Nanobody design against an SH2 domain-containing protein

The target is an SH2 domain-containing protein from Gnathostomata.

Target sequence: SPIASALPLCGTKELVLTWFVETQASLILHDGRFPTWFHGFISRQEAEDQLRDKTLGNFLIRLSEKAFGYILSYK

Starting nanobody, numbered sequentially rather than by an antibody scheme: QVQLVESGGGLAQAGGSLRLSCAASGRTLIYFSVAWFRQPPGKEREFVAAGGPLGGETYYADSVKGRFTISRDNAKNTVYLQMNSLKPEDTAVYYCAASLRFRITKEEYYDYWGQGTQVTVSS

Co-folded model of the target and the binder:
Amino acid sequence: SPIASALPLCGTKELVLTWFVETQASLILHDGRFPTWFHGFISRQEAEDQLRDKTLGNFLIRLSEKAFGYILSYK
Amino acid sequence: QVQLVESGGGLAQAGGSLRLSCAASGRTLIYFSVAWFRQPPGKEREFVAAGGPLGGETYYADSVKGRFTISRDNAKNTVYLQMNSLKPEDTAVYYCAASLRFRITKEEYYDYWGQGTQVTVSS
């Protein structure tokens, strides 16, 4: 549409953020909170830092900045 | 896409209290981690407090534990820092920050920042 062609380019992260907020956040909530294993948009390196002191089998779930979806990070 | 504006700074006496506010616009912060950082005169900016999304887990720097409380009012899209038992070393410019990265206390991981509000504590 003409409106779409006139908009500045949105980064993929902003598209994923909008998708997450509008369609996903309510599905992940448990008792009005995100589960402790869900860490949002943290990077691979941030995830590795978070897991450094954990025992084997510990994990977290994070958002991709590049596509609609979730990434599993584990020790 | 998120604008943050701090207020509530000013002069206080040692032992006194102040409450800082951080009003957000552009997008609700309900799903964001929020944080306060401060920059004392002549020093690097340092972490003060953080709160997880939906009023989740809170974290505090050792220097402020038991004295400062981070909170939020999601209906007003506003983050607060209640500062009690103020000390001269709390003198700093205080900054509000937000991110969709959770459980993070380092400033380089926060995407949105306010302009800062000055807090001055006299002895």

Every structure and binding outcome here is a computed prediction, not a measurement.

1. The first mutant, Y to P at position 31 in CDR1, comes out behind the starting design in the prediction. The binder's Y31 rests against target V21, A25 and F34. Proline removes that aromatic ring and constrains the backbone, and either could hurt, but the mutant cannot be placed reliably. The starting design remains the current lead.

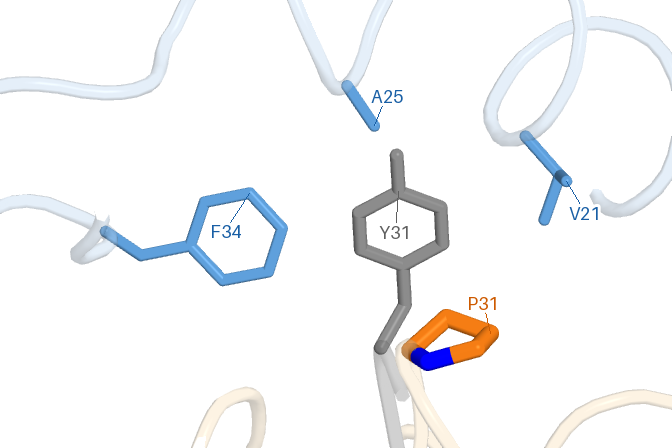
Y to P at position 31, overlaid on the earlier pose, with the old side chain gray, the new one orange and target V21, A25 and F34 blue. Dashes in these pictures mark polar contacts in a single prediction; the discussion ignores those that don't recur across predictions.

2. Changing D to T at position 111 in CDR3 leaves the prediction about level. The salt bridge to target K13 disappears, as do contacts from binder R103 to target Q50 and binder I104 to target I42. That bridge seems dispensable here, though the change is not kept.

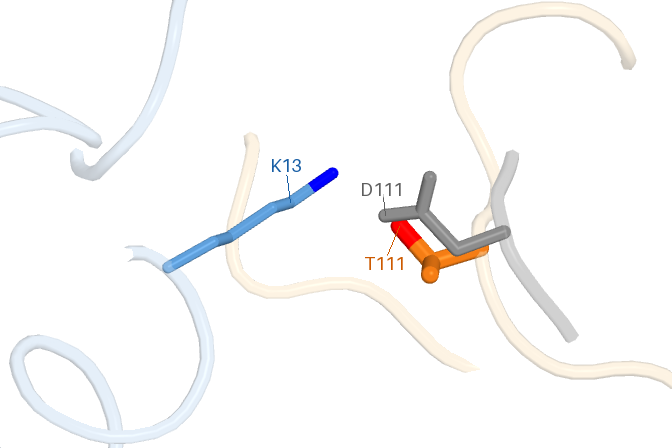
D to T at position 111, beside target K13.

3. With Y to L at position 31, there is a predicted loss. No dependable binding geometry emerges, but leucine may be too small to span target V21, A25 and F34 as tyrosine does. Both replacements suggest that the broad ring matters.

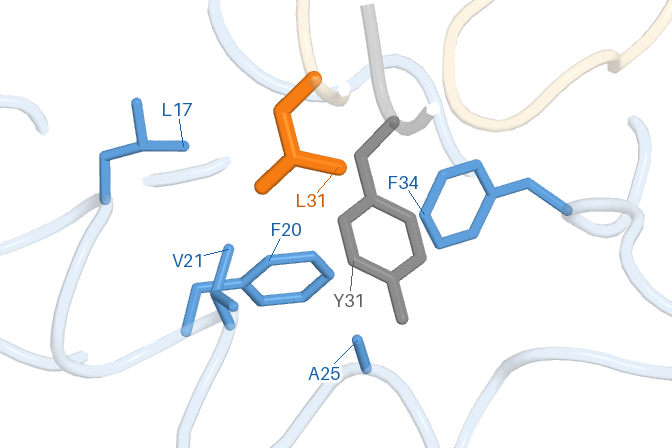
Y to L at position 31, with target V21, A25 and F34.

4. A mutant with L to V at position 100 in CDR3 falls behind in the prediction. Binder L100 lies against target L17 and F41 and forms a backbone-to-backbone hydrogen bond with F41. The shorter, beta-branched valine probably fills this hydrophobic site less well, although its placement is uncertain.

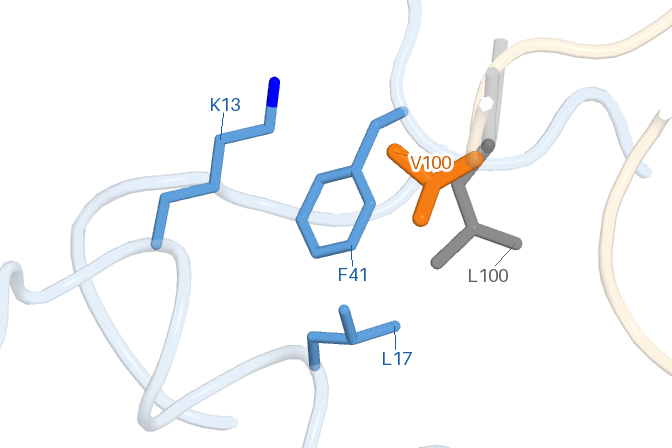
L to V at position 100, with target K13, L17 and F41.

5. Changing Y to R at position 109 in CDR3 brings a predicted gain, and this mutant becomes the current lead. Tyrosine simply leans on target E46; arginine keeps that contact and adds a salt bridge, while binder R101 gives up its own bridge to E46. Position 109 may be the better place from which to meet this acid.

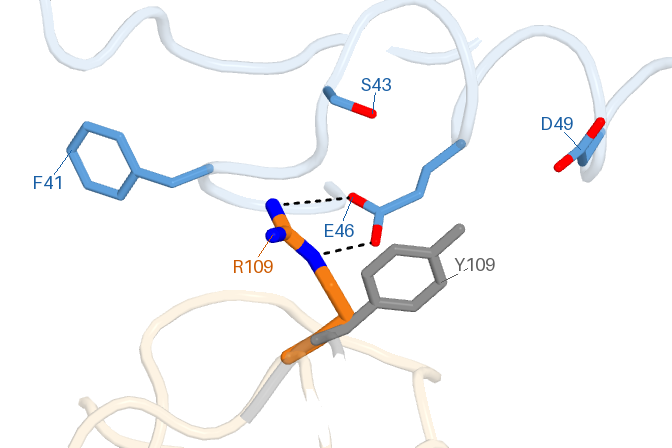
Y to R at position 109, with target F41, S43, E46 and D49.

6. The prediction puts R to S at position 103, in CDR3, behind the current lead. Binder R103 lies along target T36 and H39 and hydrogen-bonds to the F38 backbone. Serine presumably lacks the reach for this, though there is no trustworthy pose to check.

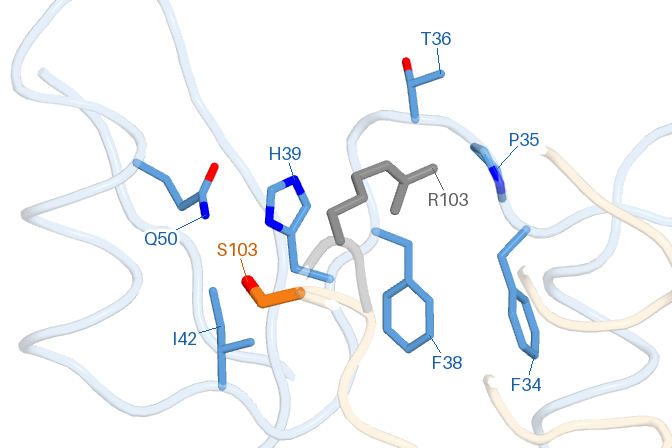
R to S at position 103, overlaid on the earlier pose, with target T36, F38 and H39.

7. For R to S at position 101 in CDR3, the result is a large predicted gain, making this the current lead. Arginine touches target F41 and I42 and pairs with E65, but it also sits near the positive K13. Serine instead hydrogen-bonds to the F41 backbone. In CDR1, binder R27 gains a salt bridge to target E22, and binder F32 meets target L17 and V21. Relief of charge repulsion and crowding plausibly lets the nanobody settle better.

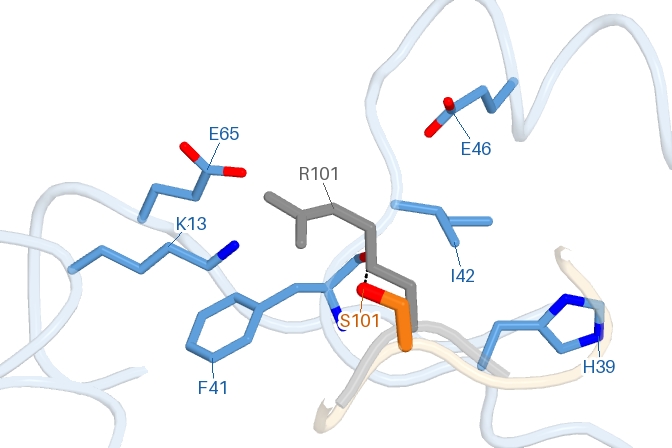
R to S at position 101, with target K13, F41, I42 and E65.

8. In CDR2, L to P at position 54 comes out behind in the prediction. Leucine touches target G32 in the current lead, whereas proline meets L29 and F34 and makes a backbone hydrogen bond with F34. Those local contacts do not explain the loss. The cost may lie in CDR3, where binder R103 shifts from target T36 to I42 and E46, and binder I104 loses both of the latter.

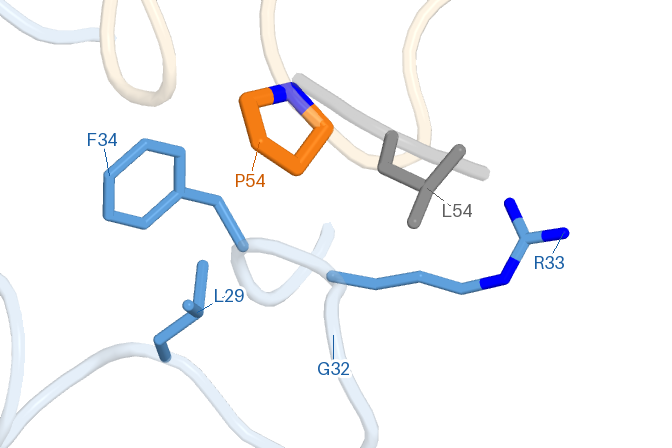
L to P at position 54, with target L29, G32, R33 and F34.

9. Changing L to N at position 100 produces a large predicted loss. Leucine now contacts target L17, F20 and F41, and a polar amide would be costly to bury among them. The mutant has no reliable pose, but together with valine it suggests that both shape and hydrophobicity count.

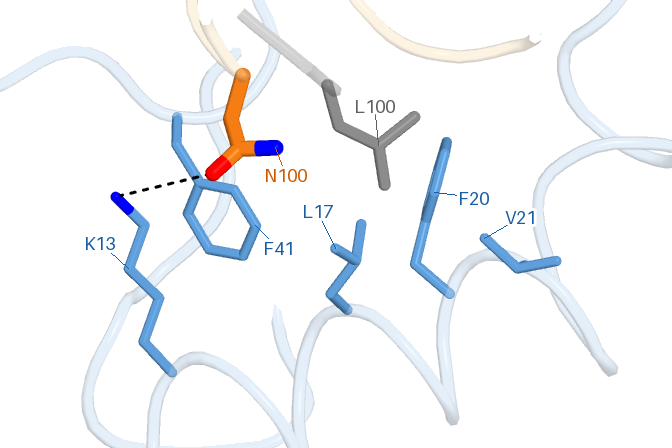
L to N at position 100, with target L17, F20 and F41.

10. The mutant with I to L at position 104 in CDR3 roughly ties with the current lead in the prediction. Both side chains rest on target I42 and E46, so branching seems unimportant. A new backbone hydrogen bond from binder Q1 to target E14 brings no evident benefit, and isoleucine stays.

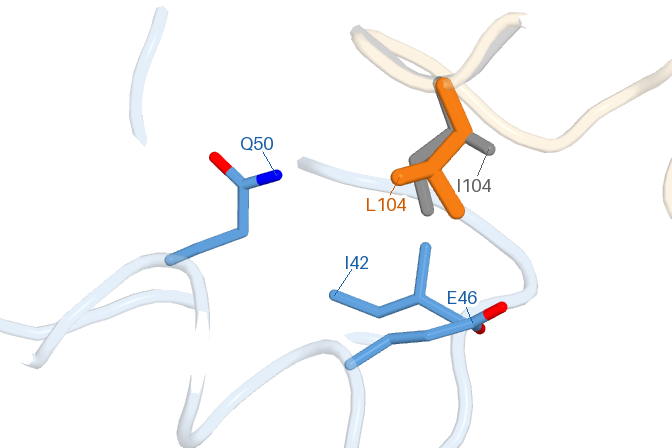
I to L at position 104, with target I42, E46 and Q50.

11. Changing I to G at position 104 gives a predicted loss. Contact with target I42 and E46 vanishes, and binder F102 loses its backbone hydrogen bond to target H39. Since leucine is tolerated, hydrophobic bulk here probably helps seat the loop.

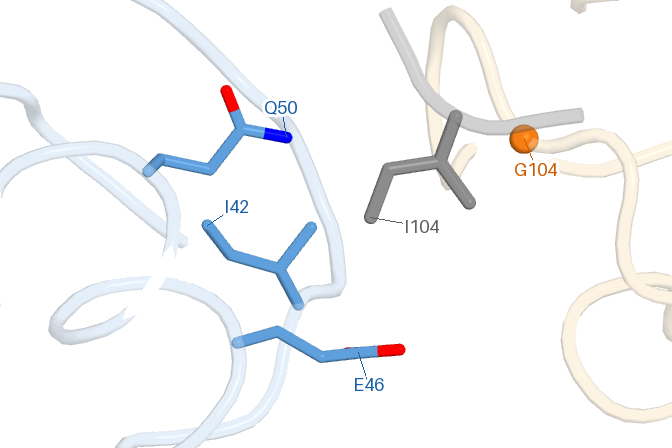
I to G at position 104, with target I42, E46 and Q50.

12. With R to Y at position 103, the mutant comes out ahead in the prediction and becomes the current lead. Tyrosine gives up target T36 and F38 but stays against H39, and its backbone hydrogen-bonds to Q50. Binder L54 also gains contact with target F34 and a backbone hydrogen bond to R33. A flat ring may suit the histidine while allowing CDR2 to sit better.

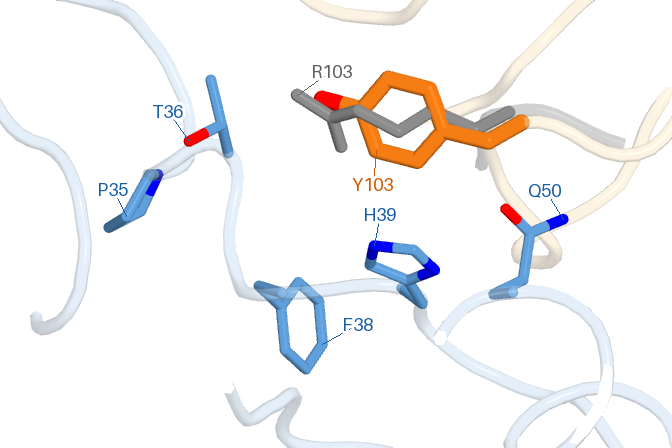
R to Y at position 103, with target T36, F38, H39 and Q50.

13. Next, Y to L at position 103 falls behind in the prediction. Leucine leaves target H39 for I42, E46 and Q50, and binder E108 ends up near the like-charged target E46. Across the residues tried here, a long or flat side chain able to reach H39 appears preferable.

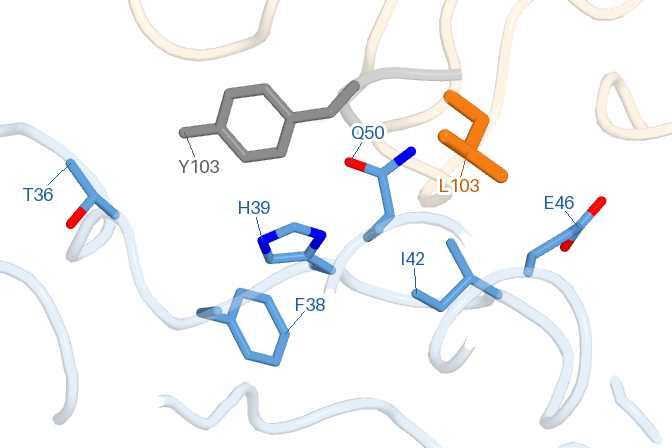
Y to L at position 103, with target H39, I42, E46 and Q50.

14. The change of Y to W at position 112 in CDR3 is a large predicted loss. Tyrosine hydrogen-bonds to target E14 and touches L17, while tryptophan holds no consistent contact. Salt bridges from binder R27 to target E22 and binder K106 to target E46 also go. The larger ring, lacking the hydroxyl, probably fits this site poorly.

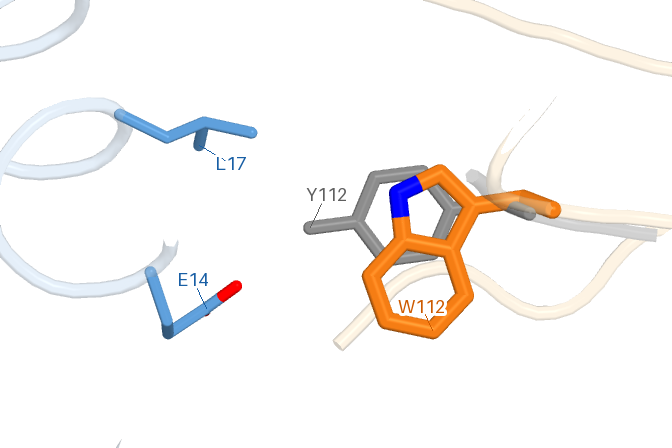
Y to W at position 112, with target E14 and L17.

15. In CDR2, G to R at position 55 comes out far behind in the prediction. The glycine backbone hydrogen-bonds to target R33, which arginine only grazes, and binder L54 loses its bond to R33 too. Added bulk, repulsion between the arginines or lost backbone freedom could each be responsible.

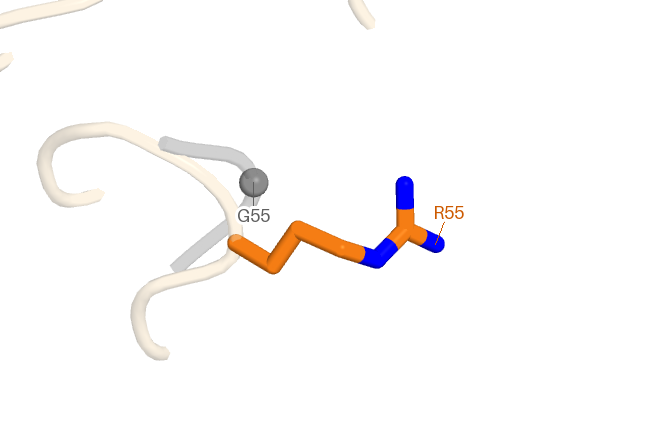
G to R at position 55, with no target residue near enough to draw.

16. Changing G to A at position 56 leads to a large predicted loss. Glycine only brushes target R33 and alanine has no stable contact, so direct interactions explain little. However, binder L54 and F102 lose their backbone hydrogen bonds to target R33 and H39, respectively. The loop may need a conformation that favors glycine.

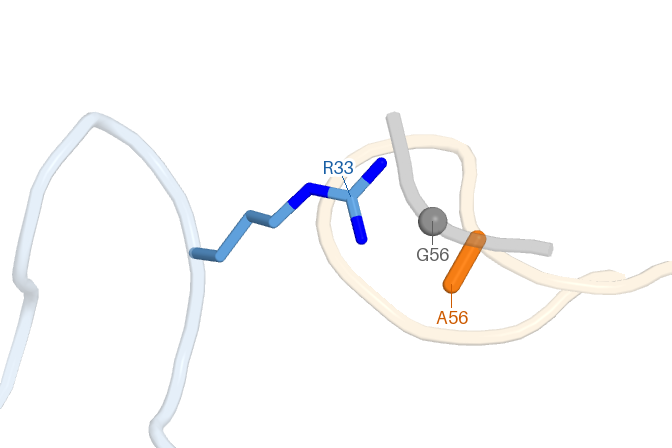
G to A at position 56, with target R33.

17. The prediction places S to N at position 101 far behind the current lead. Asparagine keeps the hydrogen bond to the target F41 backbone and even adds packing there. Yet binder Y103 leaves target H39, binder L54 loses its bond to target R33, and binder R27 switches from target E22 to E14. Asparagine is neutral, so serine's advantage over both alternatives may owe much to its small size.

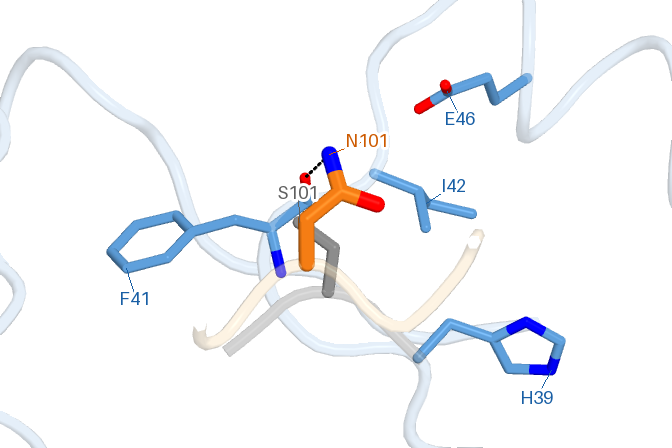
S to N at position 101, with target H39, F41, I42 and E46.

The best design is mutant 12, which comes out far ahead of the start in the prediction and has a confidently modelled interface. It carries Y to R at position 109, R to S at position 101 and R to Y at position 103.

Final sequence: QVQLVESGGGLAQAGGSLRLSCAASGRTLIYFSVAWFRQPPGKEREFVAAGGPLGGETYYADSVKGRFTISRDNAKNTVYLQMNSLKPEDTAVYYCAASLSFYITKEERYDYWGQGTQVTVSS

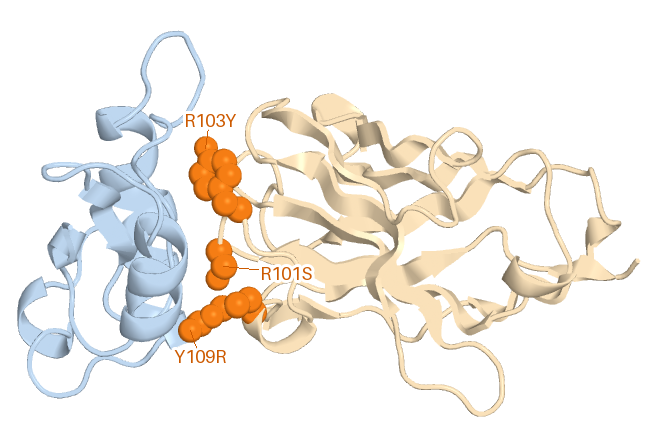
The final complex, with the target pale blue, the binder pale orange and the changed side chains as orange spheres.

The predictions favor a binder whose CDR3 lies along the target backbone from H39 to F41. On the binder, that means leucine at 100 for the hydrophobic patch, a small serine at 101, tyrosine at 103 against target H39, and isoleucine or leucine at 104. Binder F102 is central to this stretch, though no mutant tests it. Arginine at 109 suits the target's acidic E46 and E65.

Around that core, the predictions favor binder tyrosines at 31, over target V21, A25 and F34, and at 112, beside target E14 and L17. CDR2 does best with L54, G55 and G56 intact. The changes to avoid are a shorter or polar residue at 100, extra bulk at 101, very small residues at 103 or 104, proline at 31 or 54, tryptophan at 112, and side chains on either of those glycines.